# A nanobody against a Thermoplasmata flavodoxin domain

The site on this flavodoxin domain-containing protein from Thermoplasmata posed a problem of mixed chemistry. Charged lysines lay among methionine and tyrosine side chains, beside a loop whose small residues left its backbone accessible. A binder had to cover the nonpolar surface without leaving buried polar groups unpartnered.

Target sequence: MGRTAVIYATGMTKNTKKVAEYIARQIGADIFNLKEITMINTTEYDTIVFGTGIHAGKPYKQLVEYIEKNKDSLVQKRLFLFIECMYNGEKGDAQRDAVAEQLGIQKAVYFNKKADEMNEAGFPKAVDDFIAEL

Starting nanobody (VHH) sequence: EVQLLESGGGLVQPGGSLRLSCAASGRTISGLGLAWFRQAPGKERELVSEINDEDNTEYADSVKGRFTISRDNSKNTLYLQMNSLKPEDTAVYYCNAYPPFDPTGPEYWGQGTLVTVSS

Folding the sequences together gives this model.
């Protein structure tokens, strides 16, 4: 069983940071904030969970640039993506799929910032579903 | 293909109000996401507020409760109502339009309108 890293980029509201920290705690992963560190040695990780918010229809530039620059080192790893967006249903699916295609990551989910159902830790219940798939 | 023109900036005292407008031409805004950004001297451009094609809104924490974003698709116009203005709100404000489901697609920017909050 290999190690897992959570690598994320967050915005001014820090919602993505809070979700990334929660996920890392639940699965025992190392966590890296791309607005604080750009050089991450991934040799010891076989699973990477990427996270980003969406602003003006786009993932944060720091995540896009990290994935492009490190594409070769990611080839053999299990890659997961979560995004925080303002959509549900078909439009949430569409935004997830568009960002996943941009980043080249097939195992992607989205979390709605205004979800109806929250877990006991104060996060959308979809976060727990995502954790179960890791 | 979308041209954006901001208006409504000016000089206002702390605690005052301004209403910014962004008139769009070349294309209807009804299917677009829209946003206001601002840039203070010597700082990077930052997102202030956005409104998606379903009228869901988001605000930077620094403006929550003071600013209100809205759109009027019949006038092809985006608005920002700014109340309780503070000196730190001083910046050039930019209108932005983006395709909500094409993150590599083109986005459109206005040329900006200056807001100065000073006694």
């Amino acid at each position: 069983m290999g190690r897992t890293a959570v690598i994320y980029a967050t915005g001014m509201t820090k919602n993505t940071k809070k979700v990334a920290e929660y996920i890392a705690r639940q699965i025992g992963a190392d966590i890296f904030n791309l607005k604080e560190i750009t050089m991450i040695n991934t040799t010891e990780y076989d699973t990477i969970v990427f996270g980003t918010g969406i602003h003006a229809g786009k993932p944060y530039k720091q995540l896009v640039e990290y994935i492009e620059k490190n594409k070769d080192s990611l080839v053999q790893k299990r890659l997961f993506l979560f995004i925080e967006c303002m959509y549900n249903g078909e439009k949430g699916d569409a935004q997830r799929d568009a960002v996943a295609e941009q980043l080249g990551i097939q195992k992607a989910v989205y979390f709605n910032k205004k979800a109806d159902e929250m877990n006991e830790a104060g996060f959308p219940k979809a976060v727990d579903d995502f954790i179960a798939e890791l | 293909e979308v041209q954006l023109l901001e208006s409504g900036g000016g000089l206002v005292q702390p605690g005052g109000s301004l209403r910014l407008s962004c008139a769009a031409s070349g294309r209807t805004i009804s299917g677009l996401g829209l946003a206001w950004f601002r840039q203070a001297p010597g700082k990077e451009r930052e997102l202030v507020s956005e409104i998606n094609d379903e009228d869901n809104t988001e605000y930077a924490d620094s403006v929550k409760g003071r600013f209100t974003i809205s759109r009027d698709n019949s006038k092809n116009t985006l608005y920002l109502q700014m109340n309780s203005l503070k000196p730190e709100d001083t910046a050039v404000y930019y209108c932005n339009a983006y395709p909500p489901f094409d993150p590599t697609g083109p986005e459109y920017w206005g040329q900006g309108t200056l807001v100065t909050v000073s006694s």

Every structure and effect described here was computed, with outcomes based on how a predicted interface scored rather than on measurement. Residues are numbered sequentially along each chain, without an antibody numbering scheme.

Initially, the nanobody's CDR2 met target Met86, Tyr87 and nearby lysines. CDR3 reached from the target's Ala56 loop to its Lys91–Gln102 helix, and the framework touched target Met12, Thr13 and Ala56. Each mutant was compared with the parent sequence, meaning the best design up to that point.

## 1. Nanobody position 52

Threonine in place of Asn52, in CDR2, scored above the parent sequence and was carried forward. Both side chains rested against target Met86 and Tyr87, and nanobody Pro100 gained contact with that tyrosine. Threonine's methyl group may have suited this largely nonpolar patch better than an amide.

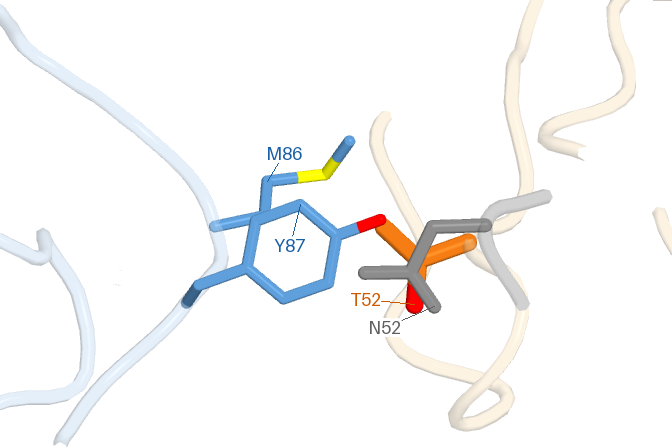
Threonine (new, orange) in place of Asn52 (old, gray), with target Met86 and Tyr87 (blue). Throughout, dashed lines are the polar contacts of just the one model drawn; only those that persist from model to model count as bonds in the text.

## 2. Nanobody position 54

With aspartate in place of Glu54, in CDR2, the mutant scored about level with the parent sequence and was not kept. The shorter acid stopped packing against target Lys91 but retained the salt bridge to it and the contact with target Tyr87. Glutamate's extra length appeared dispensable.

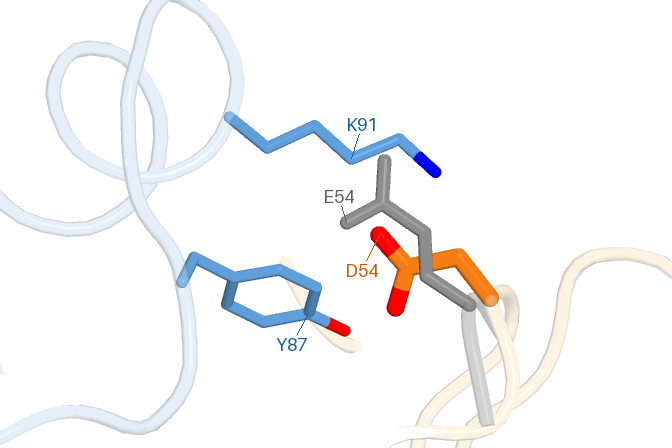
Aspartate in place of Glu54, with target Tyr87 and Lys91.

## 3. Nanobody positions 101 and 103

Valine in place of Phe101 and leucine in place of Pro103, both in CDR3, together scored below the parent sequence. Valine still reached target Lys91 and Gln95 but lost Tyr87 and Ala94. Leucine lay against target Gly57 and Lys58, yet lacked proline's backbone hydrogen bond to Lys58 and its contact with Val99. Either mutation could have loosened the fit along the helix.

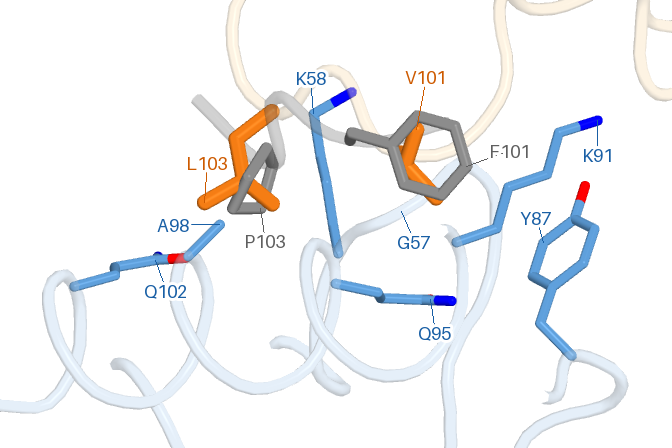
Valine in place of Phe101 and leucine in place of Pro103, with target residues including Lys58, Tyr87, Lys91 and Gln95.

## 4. Nanobody positions 98 and 107

A CDR3 mutant with leucine in place of Tyr98 and serine in place of Glu107 scored far below the parent sequence. Leucine kept the contacts with target Ala56 and Gly57, whereas serine only grazed target Lys58, where glutamate had packed. Nanobody Pro100 also lost its contact with target Tyr87 and its backbone hydrogen bond to Gln95, suggesting a wider disturbance of the loop.

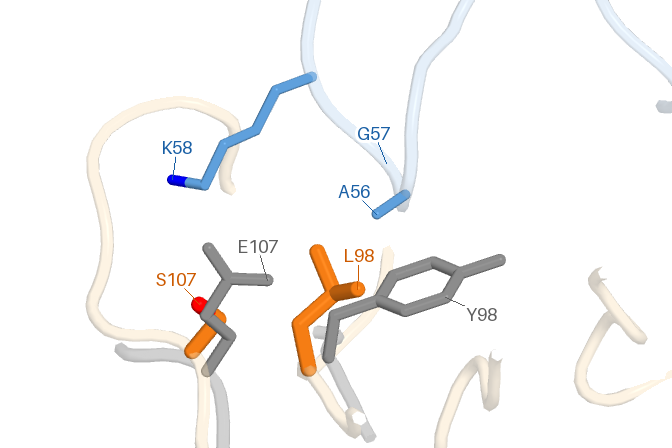
Leucine in place of Tyr98 and serine in place of Glu107, with target Ala56, Gly57 and Lys58.

## 5. Nanobody positions 59 and 98

Histidine in place of Tyr59 (CDR2), together with phenylalanine in place of Tyr98 (CDR3), scored above the parent sequence, and both were kept. Position 59 remained peripheral, brushing target Thr13 and now Met12. Phenylalanine covered target Ala56 and Gly57 as tyrosine had. A ring without a hydroxyl may have been easier to bury, but the contacts did not reveal which mutation helped.

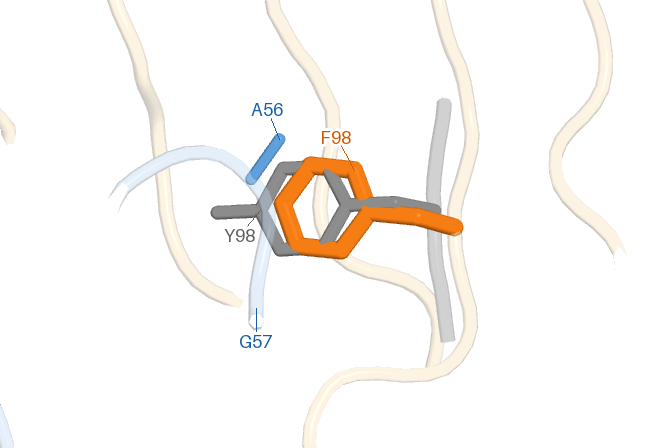
Phenylalanine in place of Tyr98, with target Ala56 and Gly57.

## 6. Nanobody positions 54 and 100

The mutant carrying isoleucine in place of Glu54 (CDR2) and serine in place of Pro100 (CDR3) scored below the parent sequence. Isoleucine preserved packing against target Tyr87 and Lys91 but could not form the salt bridge. Serine lost proline's backbone hydrogen bond to target Gln95, perhaps because the loop was less constrained. Either loss could have accounted for the decline.

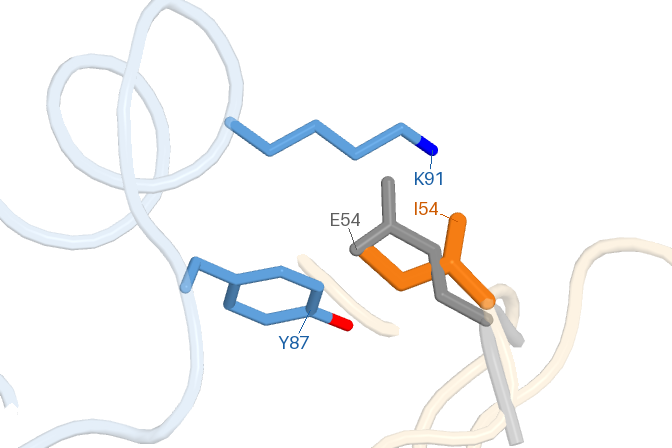
Isoleucine in place of Glu54, with target Tyr87 and Lys91.

## 7. Nanobody positions 58 and 98

Aspartate in place of Glu58 (CDR2) and methionine in place of Phe98 (CDR3) put the score far below that of the parent sequence. Aspartate maintained the salt bridge to target Lys113 and contact with Met86, adding Met12. Methionine stayed on target Ala56 but exchanged Gly57 for Lys58, while framework Phe37 shifted from target Ala56 to His55. Losing the flat ring seemed the likelier cause, though it was not tested alone.

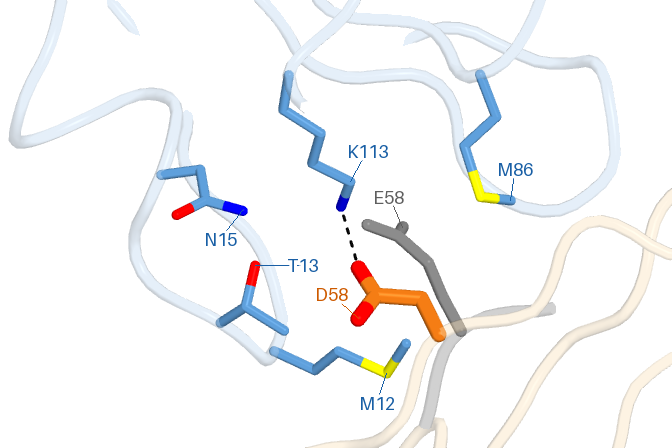
Aspartate in place of Glu58, with target Met12, Thr13, Asn15, Met86 and Lys113.

## 8. Nanobody positions 55 and 107

With glycine in place of Asp55 (CDR2) and tryptophan in place of Glu107 (CDR3), the mutant scored above the parent sequence and replaced it. Nanobody position 55 had no consistent target contact before or after. Tryptophan gave up a salt bridge to target Lys58 but spread across His55, Ala56 and Lys58, and hydrogen-bonded to the Ala56 backbone. The indole's broad face and NH donor plausibly explained the gain, although glycine may have contributed through loop shape.

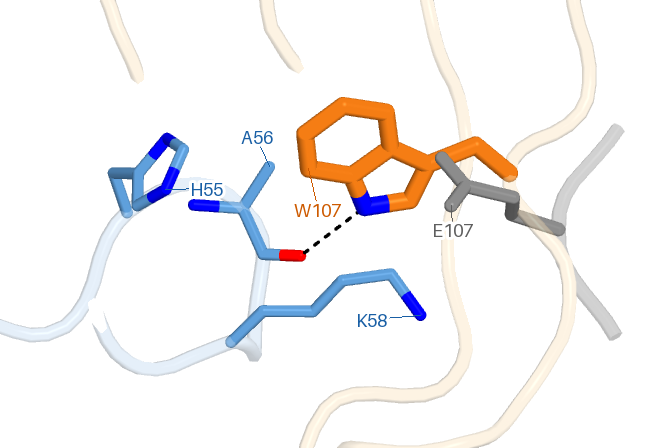
Tryptophan in place of Glu107, with target His55, Ala56 and Lys58.

## 9. Nanobody positions 98 and 107

Tryptophan in place of Phe98, paired with tyrosine in place of Trp107, scored below the parent sequence. The larger ring at 98 still covered target Ala56 and Gly57. Tyrosine hydrogen-bonded to the backbone of target His55 and Ala56 but no longer packed against His55. Nanobody Pro100 and Pro103 lost their backbone hydrogen bonds to target Gln95 and Lys58, so redistributing aromatic bulk may have displaced CDR3.

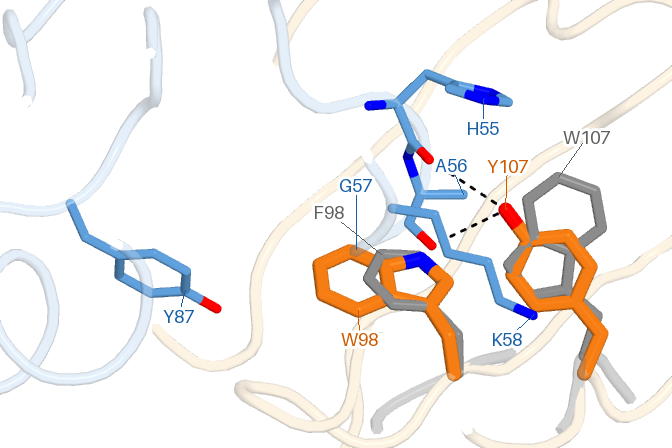
Tryptophan in place of Phe98 and tyrosine in place of Trp107, with target His55, Ala56, Gly57, Lys58 and Tyr87.

## 10. Nanobody positions 50 and 98

Glycine in place of Glu50 (CDR2) and leucine in place of Phe98 (CDR3) together scored far below the parent sequence. The predicted placement was too uncertain for new contacts to be read. Previously, Glu50 had touched target Met86 and hydrogen-bonded to the backbone of target Ala56, a residue that Phe98 also covered. The pair may therefore have undermined the same anchor.

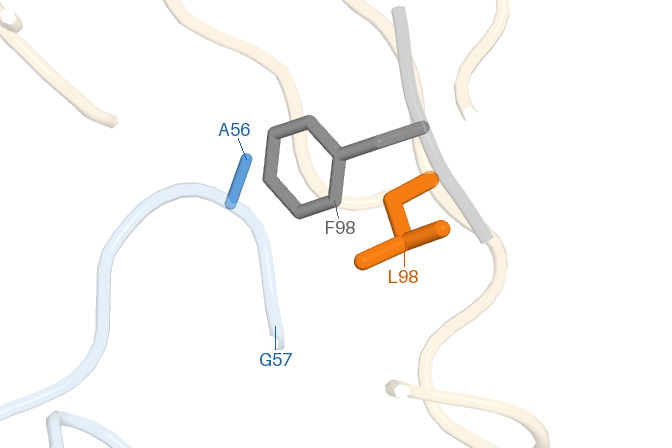
Leucine in place of Phe98, with target Ala56 and Gly57.

## 11. Nanobody position 101

Lysine in place of Phe101, alone in CDR3, scored below the parent sequence. The ring had nestled among target Tyr87, Lys91, Ala94 and Gln95, whereas lysine merely skimmed the helix. Lost packing, possibly compounded by a positive charge near target Lys91, was the likely cause. New contacts from nanobody Glu58 to target Met12, Thr13 and Asn15 did not compensate.

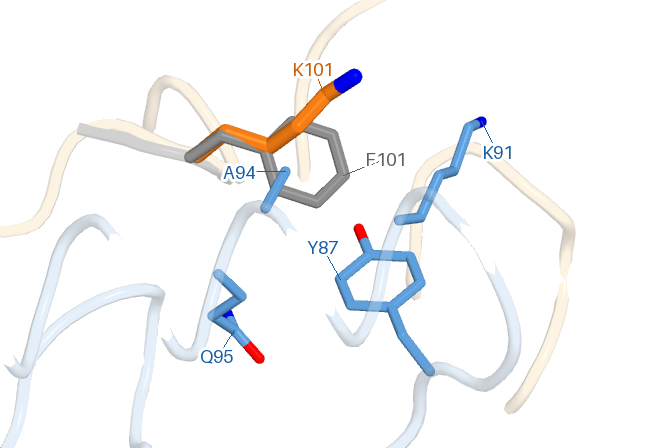
Lysine in place of Phe101, with target Tyr87, Lys91, Ala94 and Gln95.

## 12. Nanobody positions 100 and 103

When CDR3 carried isoleucine in place of Pro100 and histidine in place of Pro103, the mutant scored far below the parent sequence. The backbone hydrogen bonds to target Gln95 and Lys58 disappeared. Histidine kept contact with target Ala98 but lost Val99 and Gln102. The prolines had probably held the loop in a shape that matched the helix.

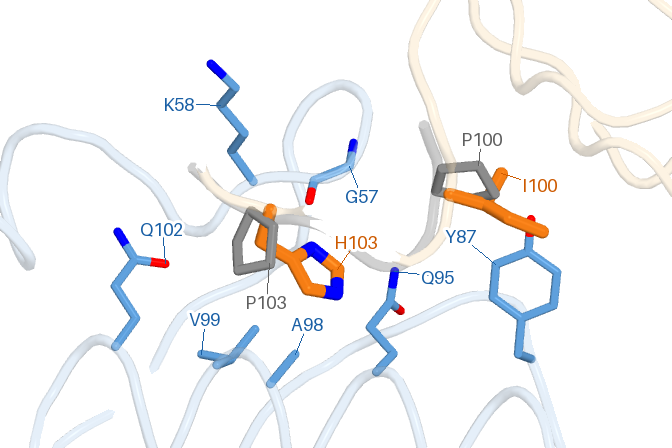
Isoleucine in place of Pro100 and histidine in place of Pro103, with target residues including Lys58, Gln95, Ala98, Val99 and Gln102.

## 13. Nanobody position 102

Glycine in place of Asp102, in CDR3, scored below the parent sequence. Both residues made only glancing contact with target Gly57, so the contacts did not explain the result. Added backbone flexibility was one possibility.

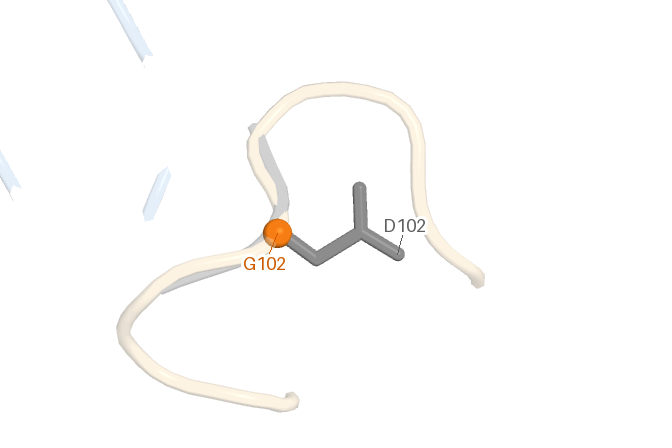
Glycine in place of Asp102, with no target residue near enough to be drawn.

## 14. Nanobody positions 53 and 103

Combining glycine in place of Asp53 (CDR2) with glutamine in place of Pro103 (CDR3) gave a score far below that of the parent sequence. No reliable arrangement of the complex emerged. Asp53 had hydrogen-bonded to target Tyr87 and formed a salt bridge with Lys91, while Pro103 had contacted target Lys58 and the helix. Both loops may have lost their footing at once.

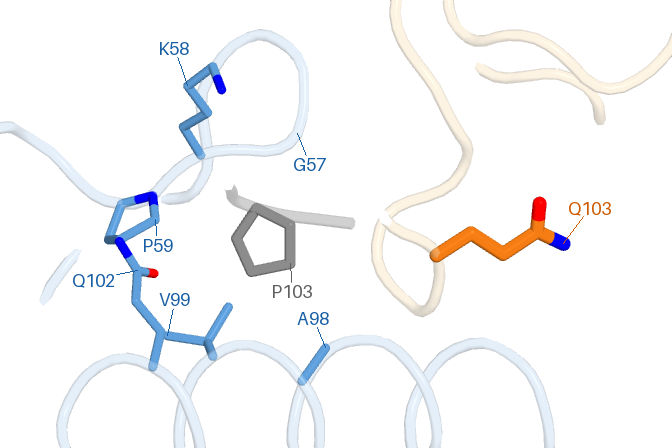
Glutamine in place of Pro103, overlaid on the parent's pose, with target Gly57, Lys58, Pro59, Ala98, Val99 and Gln102.

## 15. Nanobody position 53

With lysine in place of Asp53, the mutant scored below the parent sequence. Aspartate's hydrogen bond to target Tyr87 and salt bridge to Lys91 vanished, and lysine found no stable partner. Nanobody Glu54 also lost target Tyr87, and Phe101 lost target Ala94. Reversing the charge beside a target lysine probably unsettled the whole patch.

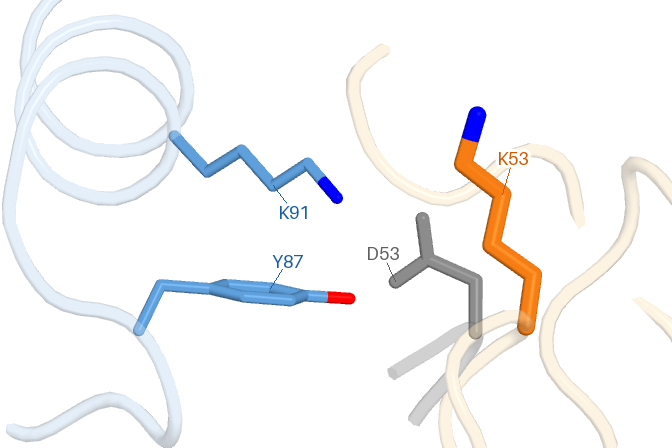
Lysine in place of Asp53, with target Tyr87 and Lys91.

## The resulting design

Mutant 8 was the best overall, scoring far above the starting nanobody with a confidently predicted interface. Its accumulated mutations gave it Thr52, Gly55, His59, Phe98 and Trp107.

Final sequence: EVQLLESGGGLVQPGGSLRLSCAASGRTISGLGLAWFRQAPGKERELVSEITDEGNTEHADSVKGRFTISRDNSKNTLYLQMNSLKPEDTAVYYCNAFPPFDPTGPWYWGQGTLVTVSS

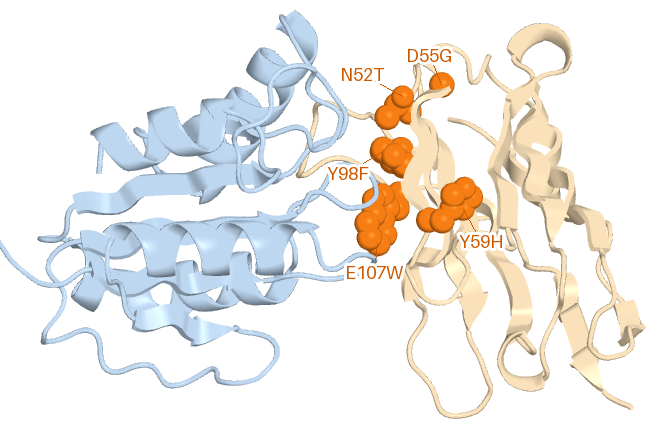
The whole final complex, with the target pale blue, the nanobody pale orange and side chains that differ from the start as orange spheres.

## What this target wanted from a binder

At the target's His55–Lys58 loop, the predictions favored aromatic cover with backbone hydrogen bonding, supplied by nanobody Phe98, Trp107 and Glu50. Every mutant with leucine or methionine at 98 scored far below its parent, although each carried a second mutation.

Around target Met86, Tyr87 and Lys91, they favored nanobody threonine at 52, aspartate at 53, either acid at 54 and phenylalanine at 101. Along the helix, they favored a CDR3 that retained Pro100, Asp102 and Pro103, probably for its shape. Nanobody Glu58 supplied a further salt bridge to target Lys113.

The predictions argued against lysine at nanobody positions 53 or 101 and glycine at 102. Less directly, through paired mutations, they also disfavored replacing those CDR3 prolines, removing the ring at 98, or reducing Glu50 or Asp53 to glycine.